Interviewer: A tryptophan sits on a strand in this site, with aliphatic side chains, a proline-bearing loop and several arginines around it. The target is the archaeal MJ1316 RNA cyclic group end recognition domain-containing protein: MVYPREVLNKFKWTDGESLDDATIWYIHRGSPGDIMAISGRRIKNLGPGFFEVDDATIPYHRILRIEYRGEVVFDKEVESARQEKDSTTQQ

The starting binder is an antibody Fv: VH: EVQLVQSGAEVKKPGSSVKVSCKASGGTISNYAVSWVRQAPGQGLEWMGGIILSGEVTNYAQKFQGRVTITADESTSTAYMELSSLRSEDTAVYYCARGQIERGDFGIYYDSWGQGTLVTVSS VL: NFMLTQPHSVSESPGKTVTISCTRSSGSIGSYGVYWYQQRPGSAPTTVIYRNDKRPSGVPDRFSGSIDSSSNSASLTISGLKTEDEADYYCQSYGRSSTQMVFGGGTKLTVL

Predicted complex (target, then binder):
């Protein structure tokens, strides 16, 4: 199971990694397609259940996708499909 | 409907820089992607880079890394592409395109293209 | 990285159907959206298909897109060809970064 909080904290606290190299897509009503995309450099804080951008507090469960250095490292649809496949057991 | 209007044609000398503007009218560029795509005479489309201004997301094609700078000004709904150290092979039509993120695949649906800006690089 | 390969040219008579292929060199065609652009001579490109098989408002329903996992390719199909369909057609997709645009080499469609 891949959790977006752990992914983002890995980039923030691991030598040779940087949150600045991440792009985070999350649910944001009012944006085109109800999605916002931000650079990880805009994240001011990684809290226990949320992250902070500017003056806004955004729950991690709103994250749909994380890209890092040109690679997808978290995708909510992929994680949901893995859970559904495991639950139905048979292919 | 949004219209993208680009700055006029330019003639440049090798080694100089060019900055092309792309203004959205009838809409905004906030939280949209704006990509820059060029086309040399008789050639195909070549992506240079793009920006999502509201998120400070900027990406460049490897070929142009270090020579291209893409910026935007939300107050004027204008995106810019600056290409430095120009060479004769940079002679091309430069297009901007505005697009929105597609939730299903996170690709970008480009709903409007600018008219193109011819940049000619010659001695 | 990856490449998208298109035929250099195709031709067909008015009223007939043409299919333009777009083969992806690495990564599954089904894992990334495929987008199609029409470019008439002297004009900017316009989007005719997005996300594999979807049409923007104003694009005639004789334009359709599809993907084929077995050949790792996408196709643009234009039925009921009209002379105004004569244009260059580009497929485009992305890799691990969704803001990336990788174009095919383009296909010149001639309507004879």
């Amino acid at each position: 199971m891949v959790y977006p909080r752990e992914v983002l904290n890995k980039f923030k606290w691991t030598d040779g990694e940087s949150l600045d190299d991440a792009t985070i897509w999350y649910i944001h009503r009012g944006s085109p397609g109800d999605i916002m995309a931000i650079s990880g450099r805009r994240i001011k804080n990684l809290g226990p259940g949320f992250f902070e951008v500017d003056d806004a507090t955004i729950p991690y469960h709103r994250i749909l996708r994380i890209e890092y250095r040109g690679e997808v490292v978290f995708d909510k649809e992929v994680e949901s499909a893995r859970q559904e496949k495991d639950s139905t057991t048979q292919q | 409907e949004v219209q993208l209007v680009q700055s006029g044609a330019e003639v440049k000398k090798p080694g100089s820089s060019v900055k092309v503007s792309c203004k959205a009218s009838g809409g905004t560029i906030s939280n949209y992607a704006v990509s820059w795509v060029r086309q040399a005479p008789g050639q195909g489309l070549e992506w240079m880079g793009g920006i999502i201004l509201s998120g400070e997301v900027t990406n460049y094609a490897q070929k142009f890394q270090g020579r291209v700078t893409i910026t935007a000004d939300e107050s004027t709904s204008t995106a810019y592409m600056e290409l430095s150290s120009l060479r004769s092979e940079d002679t091309a039509v430069y297009y901007c395109a505005r697009g929105q993120i597609e939730r299903g695949d996170f690709g970008i649906y480009y709903d409007s293209w600018g008219q193109g800006t011819l940049v000619t690089v010659s001695s | 990285n990856f490449m998208l390969t298109q035929p250099h040219s195709v031709s067909e008579s008015p009223g007939k159907t043409v299919t333009i292929s777009c083969t992806r060199s690495s990564g599954s065609i089904g894992s990334y959206g495929v987008y199609w652009y029409q470019q008439r001579p002297g004009s900017a490109p316009t989007t005719v298909i997005y996300r594999n098989d979807k049409r923007p408002s104003g694009v005639p329903d004789r334009f359709s897109g599809s993907i084929d996992s077995s050949s790792n390719s996408a196709s643009l199909t234009i039925s009921g060809l009209k002379t105004e369909d004569e244009a260059d057609y580009y497929c485009q997709s992305y890799g691990r970064s969704s803001t990336q645009m990788v174009f095919g080499g383009g296909t010149k469609l001639t309507v004879l």

How do they meet?

Designer: Any effect on binding described here, like every structure, is computed rather than measured. HC and LC mark the binder's heavy and light chains, each numbered sequentially. CDR-H3 lies over target Trp25, CDR-H1 meets the loop at target Pro32, CDR-H2 runs past target Ser39 to Arg41 and Arg42, and CDR-L3 reaches target Glu67. Each trial is compared with the incumbent, the best design so far.

Interviewer: What does HC Phe106Leu do?

Designer: It is expected to enhance affinity and becomes the incumbent. In CDR-H3, the phenylalanine rests against target Trp25, Leu64 and Arg65. Leucine keeps those partners and adds target Ile35, while LC Ser97 gains a hydrogen bond to target Glu67. A branched aliphatic side chain may fit this patch better than a flat ring.

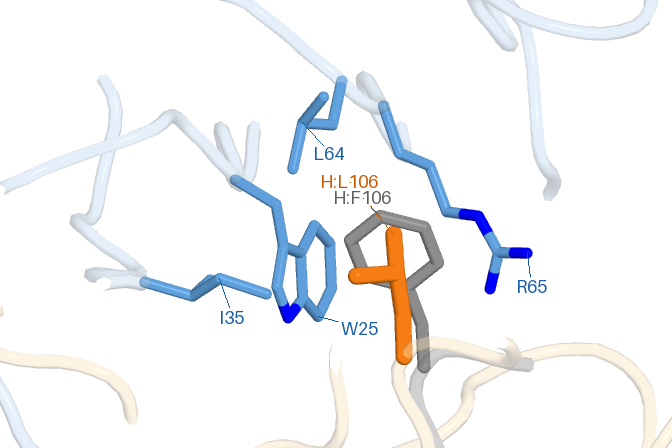
HC Phe106Leu, with the old side chain gray, the new one orange, and target Trp25, Ile35, Leu64 and Arg65 blue. Dashes in these pictures mark polar contacts in a single prediction; the text goes by what most predictions agree on, which may be fewer bonds.

Interviewer: And HC Leu106Thr?

Designer: The calculation strongly disfavors it. Threonine keeps target Arg65 but loses Trp25, Ile35 and Leu64, probably because it is too short and polar for that hydrophobic surface. HC Arg103 also leaves target Ile27 and comes near the like charge of target Arg29. Leucine stays.

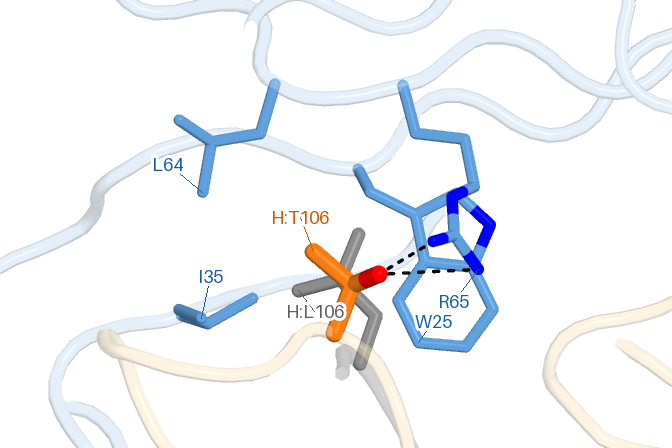
HC Leu106Thr beside target Trp25, Ile35, Leu64 and Arg65.

Interviewer: How does HC Glu56Asn fare in CDR-H2?

Designer: It is expected to reduce affinity, so it is dropped. Glutamate forms salt bridges with target Arg41 and Arg42, both on a helix, and a backbone hydrogen bond to Arg41. Asparagine only leans against Arg42, which suggests that these arginines prefer a negatively charged partner.

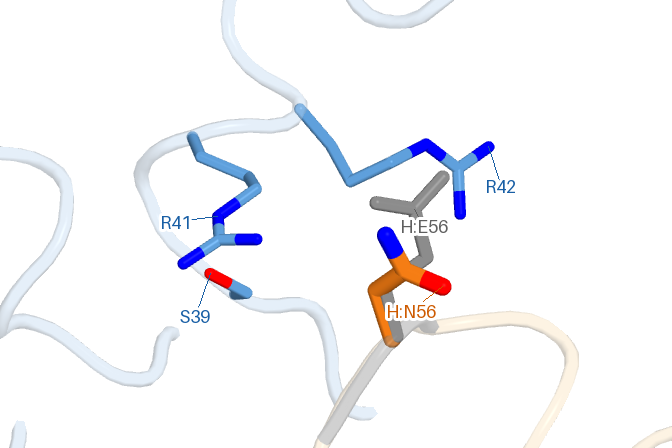
HC Glu56Asn with target Ser39, Arg41 and Arg42.

Interviewer: What about HC Gly55Tyr, next door?

Designer: That edit is disfavored, and glycine remains. The glycine makes a backbone-to-backbone hydrogen bond with target Ser39. With tyrosine the binder takes a different pose, where the new residue hydrogen-bonds to target Arg5 and contacts target Glu6, Asn9 and Trp13. The original arrangement may have no room for a ring.

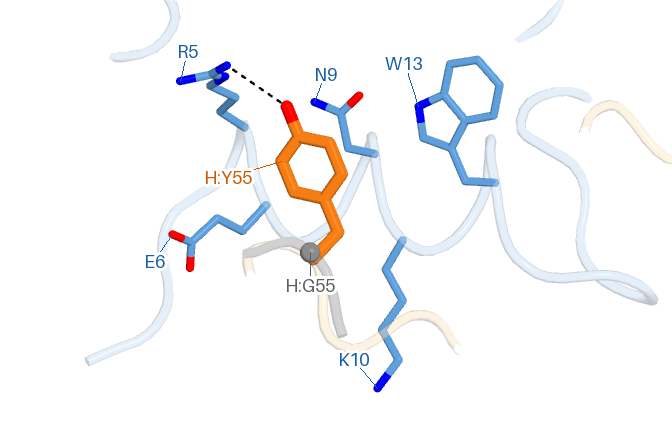
HC Gly55Tyr with target Arg5, Glu6, Asn9, Lys10 and Trp13, the old binder overlaid on the new pose.

Interviewer: What comes of HC Ile101Lys with LC Arg96Gln/Ser98Trp?

Designer: Together they are expected to reduce affinity sharply, and none is kept. In the incumbent, HC Ile101 sits on target Trp25 and Ile35, LC Arg96 forms a salt bridge with target Glu71, and LC Ser98 has a backbone hydrogen bond to target Glu67. The variant cannot be placed reliably on the target. A charge on the hydrophobic patch is a plausible cause, but the trial isolates no edit.

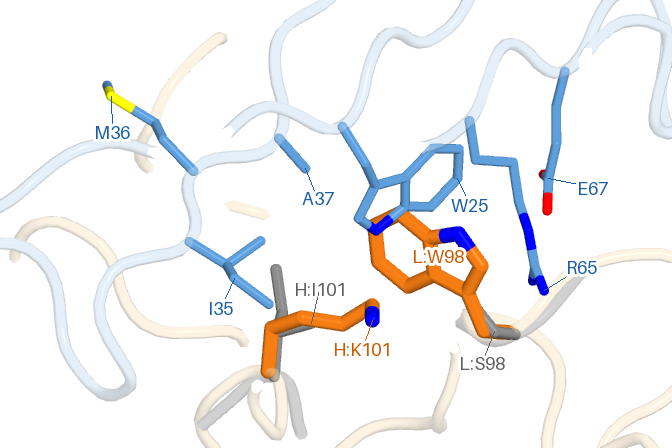
HC Ile101Lys and LC Ser98Trp overlaid on the earlier pose, with target Trp25, Ile35, Met36, Ala37, Arg65 and Glu67.

Interviewer: And HC Tyr32Met/Glu102Ala/Leu106Val?

Designer: This set is heavily disfavored, so the incumbent stands. HC Tyr32 lies against target Pro32, whereas methionine finds no lasting partner. Valine at HC 106 gives up the hydrophobic patch and only grazes target Arg65. HC 102 is marginal either way, brushing target Ile35 and, as alanine, Gly33 too. New contacts elsewhere, including HC Ile52 on target Trp25, evidently do not compensate, and the blame cannot be divided from this trial.

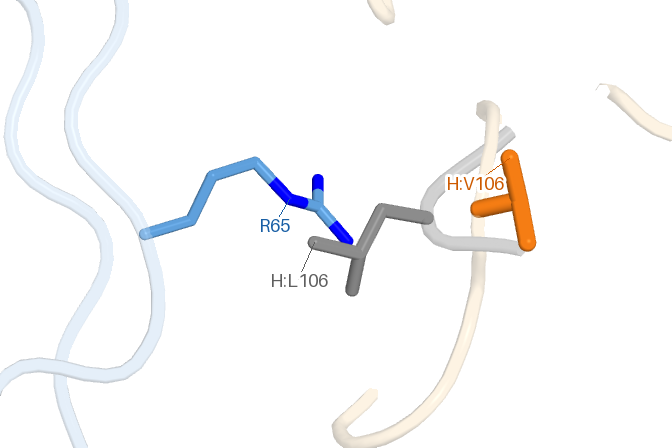
HC Leu106Val with target Arg65, the old binder overlaid on the new pose.

Interviewer: What happens with HC Asp105Glu?

Designer: Affinity is expected to fall, and the edit is set aside. Aspartate just reaches target Arg65, while glutamate has no consistent contact. LC Ser98 and Thr99 move onto target Trp25, but HC Arg103 loses target Ile27 and LC Ser97 loses target Glu67. These mixed changes do not clearly explain the result.

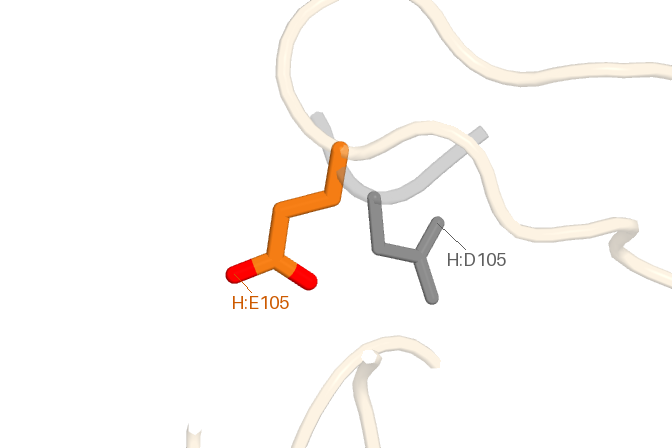
A close-up of HC Asp105Glu.

Interviewer: What does HC Tyr32Met do alone?

Designer: The calculation disfavors it by a wide margin. With the ring that meets target Pro32 gone, no dependable pose emerges. Aromatic faces often stack well on proline, and a flexible methionine is probably a poor substitute. Tyrosine is retained.

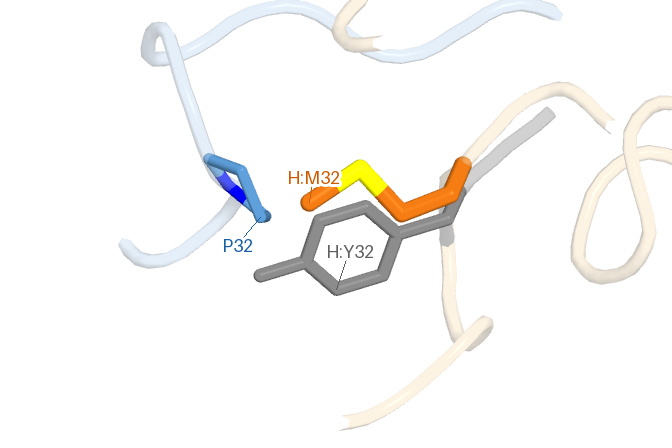
HC Tyr32Met beside target Pro32.

Interviewer: How about HC Glu56Gly/Arg103Ser/Leu106Tyr?

Designer: A large reduction in affinity is expected, so nothing carries forward. The edits remove the acid facing target Arg41 and Arg42, shorten the side chain lying on target Ile27 and Ile35, and put a bulkier, more polar group by target Trp25. The variant's placement is too uncertain to give new contacts, and any of the edits could contribute.

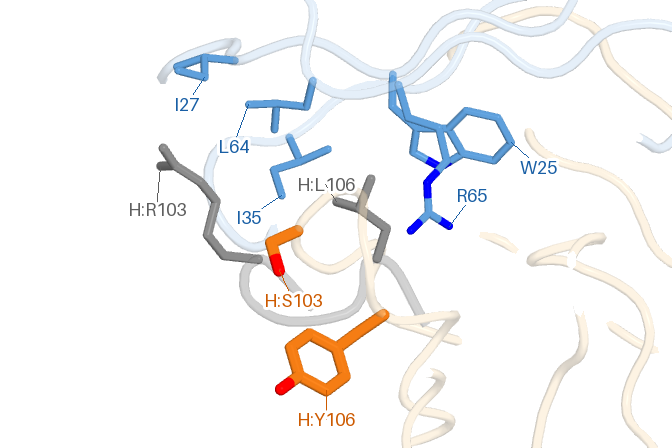
HC Arg103Ser/Leu106Tyr overlaid on the earlier pose, with target Trp25, Ile27, Ile35, Leu64 and Arg65.

Interviewer: And HC Gln100Tyr?

Designer: It is favored by the calculation and joins HC Leu106 in the incumbent. Glutamine contacts target Pro32, while tyrosine covers both Pro32 and Gly33, and HC Asn31 settles against target Ser31. A broad ring seems to suit this turn, where glycine leaves the backbone accessible.

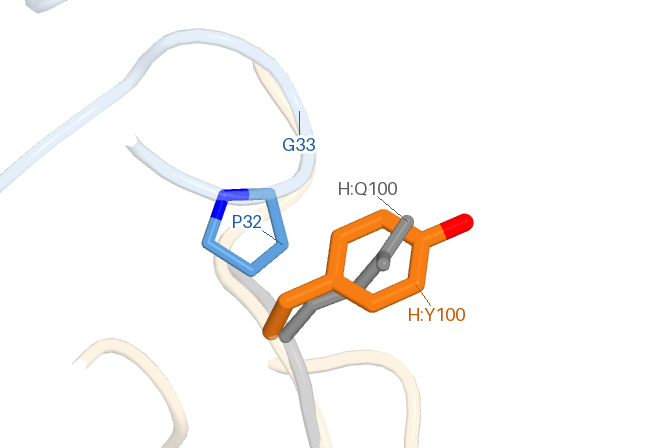
HC Gln100Tyr with target Pro32 and Gly33.

Interviewer: What does HC Asn31Arg do near that loop?

Designer: Predicted affinity is essentially unchanged, so asparagine stays. It touches target Ser31 and Pro32, whereas arginine lies along target Gly30 and Ser31 and hydrogen-bonds to the Gly30 backbone. That looks like an even trade.

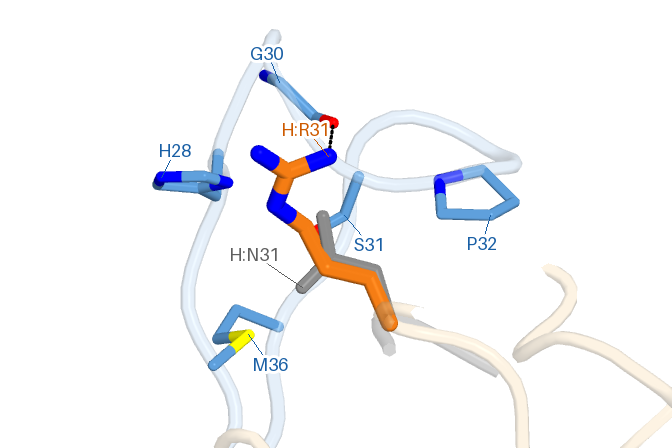
HC Asn31Arg with target His28, Gly30, Ser31, Pro32 and Met36.

Interviewer: In CDR-L3, how does LC Ser98Asp fare?

Designer: It is expected to reduce affinity greatly and is not kept. Serine hydrogen-bonds to target Arg65 and has a backbone hydrogen bond to target Glu67. Aspartate forms salt bridges with target Arg65 and Arg82, but both it and LC Ser97 lose their bonds to Glu67. Repulsion between the acids may be responsible, so new salt bridges need not mean a net gain.

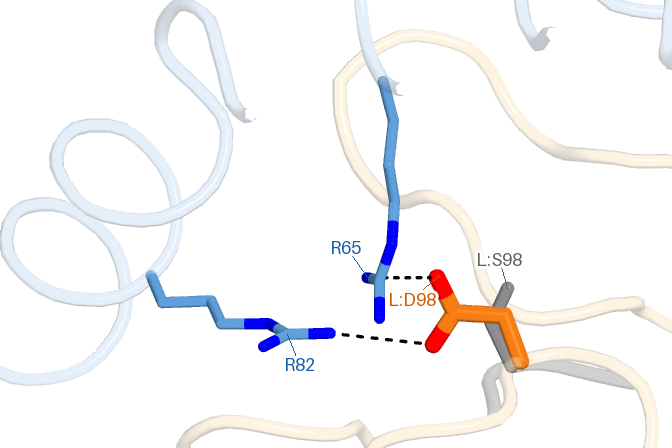
LC Ser98Asp with target Arg65 and Arg82, the old binder overlaid on the new pose.

Interviewer: What about HC Tyr32Ala?

Designer: It is strongly disfavored, and tyrosine stays. Alanine loses target Pro32, and the effects spread: HC Asn31 leaves target Ser31, HC Tyr100 leaves target Gly33, and HC Glu56 loses its salt bridge to target Arg42. Taken with the methionine result, this suggests that the ring helps seat the neighboring loops.

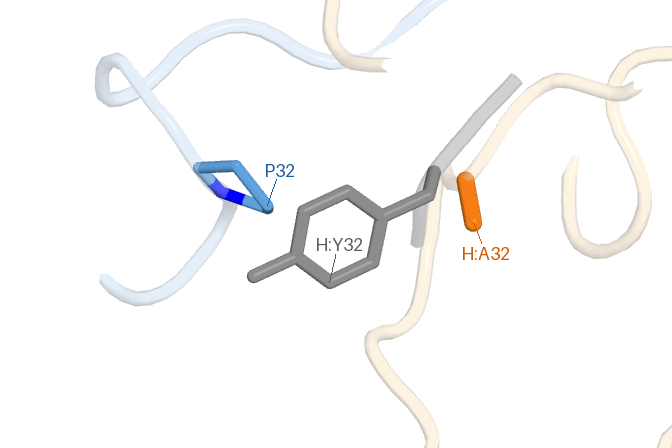
HC Tyr32Ala beside target Pro32.

Interviewer: And HC Val57Trp/Tyr100Met with LC Arg96Ser?

Designer: Expected affinity drops steeply, leaving the incumbent in place. HC Val57 nestles against target Thr23 and Ile38, HC Tyr100 covers target Pro32 and Gly33, and LC Arg96 now only skims target Glu67, Gly70 and Val72. The variant yields no trustworthy pose. Tryptophan may crowd the strands, or the lost tyrosine ring may matter, but the effects cannot be separated.

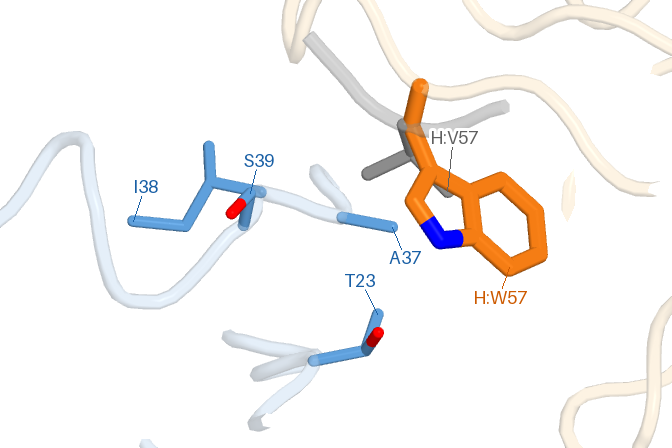
HC Val57Trp with target Thr23, Ala37, Ile38 and Ser39.

Interviewer: What comes of HC Glu56Asp/Asp105Tyr with LC Thr99Gly?

Designer: The combination is expected to enhance affinity, and all three edits enter the incumbent. HC Asp56 keeps the salt bridge to target Arg41 and adds packing and a backbone hydrogen bond there; it still touches target Arg42 but loses that salt bridge. HC 105 goes from a glancing contact with target Arg65 to a backbone hydrogen bond. LC 99 gives up its faint touch on target Trp25, which LC Ser98 now lies against, and LC Ser97 loses its bond to target Glu67. No single edit can take the credit.

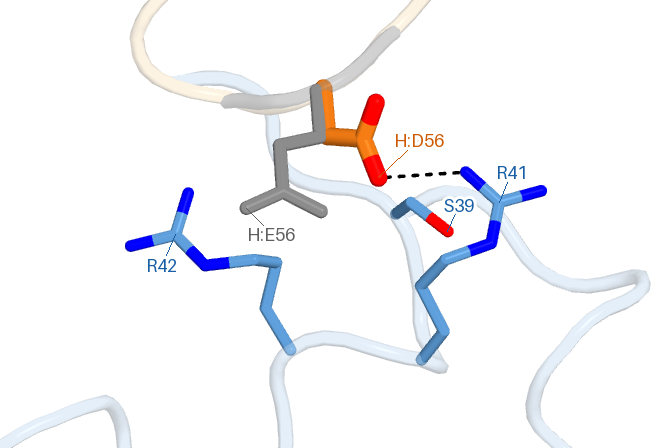
HC Glu56Asp with target Ser39, Arg41 and Arg42.

Interviewer: How does HC Tyr100Leu fare?

Designer: The calculation disfavors it, so tyrosine remains. Leucine holds target Pro32 but misses Gly33, as glutamine does, and a new hydrogen bond from LC Ser98 to target Arg65 does not make up the difference. The ring's reach appears to matter more than hydrophobicity alone.

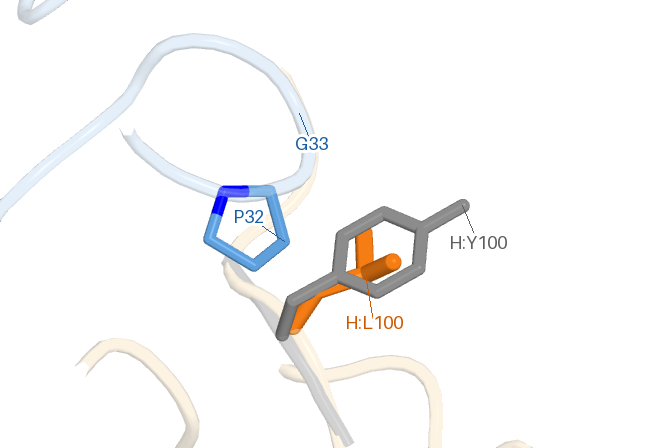
HC Tyr100Leu with target Pro32 and Gly33.

Interviewer: Which design is best overall?

Designer: The one carrying HC Glu56Asp/Gln100Tyr/Asp105Tyr/Phe106Leu and LC Thr99Gly. It is strongly favored over the start, and its interface is predicted with confidence. Its sequence is: VH: EVQLVQSGAEVKKPGSSVKVSCKASGGTISNYAVSWVRQAPGQGLEWMGGIILSGDVTNYAQKFQGRVTITADESTSTAYMELSSLRSEDTAVYYCARGYIERGYLGIYYDSWGQGTLVTVSS VL: NFMLTQPHSVSESPGKTVTISCTRSSGSIGSYGVYWYQQRPGSAPTTVIYRNDKRPSGVPDRFSGSIDSSSNSASLTISGLKTEDEADYYCQSYGRSSGQMVFGGGTKLTVL

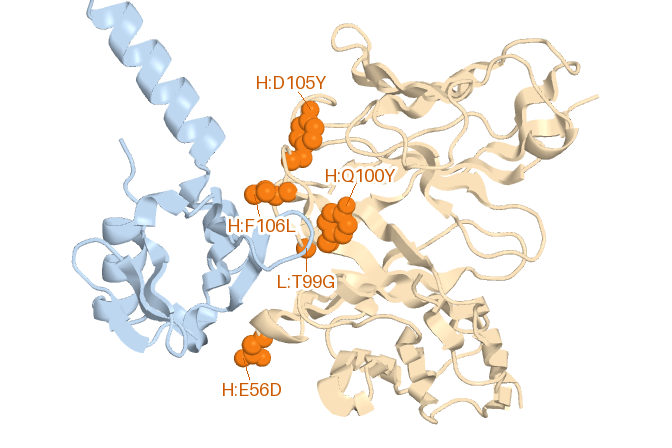
The whole final complex, with the target pale blue, the binder pale orange, and side chains that differ from the start as orange spheres.

Interviewer: So what does this target want from a binder?

Designer: The predictions favor tyrosines at HC 32 and HC 100 around target Pro32. On the patch at target Trp25 and Ile35, they favor leucine at HC 106 over phenylalanine or threonine, with HC Ile101 alongside. In CDR-H2 they prefer glycine at HC 55, pairing with the backbone of target Ser39, and an acid at HC 56 facing target Arg41. Near target Glu67 they favor a small, neutral hydrogen-bonding residue, serine, at LC 98. HC 31 accepts asparagine or arginine, while HC Asp56, HC Tyr105 and LC Gly99 are supported only as a set.

They argue against removing either ring at the proline, shortening HC 106, adding bulk at HC 55, neutralizing HC 56, or placing an acid at LC 98.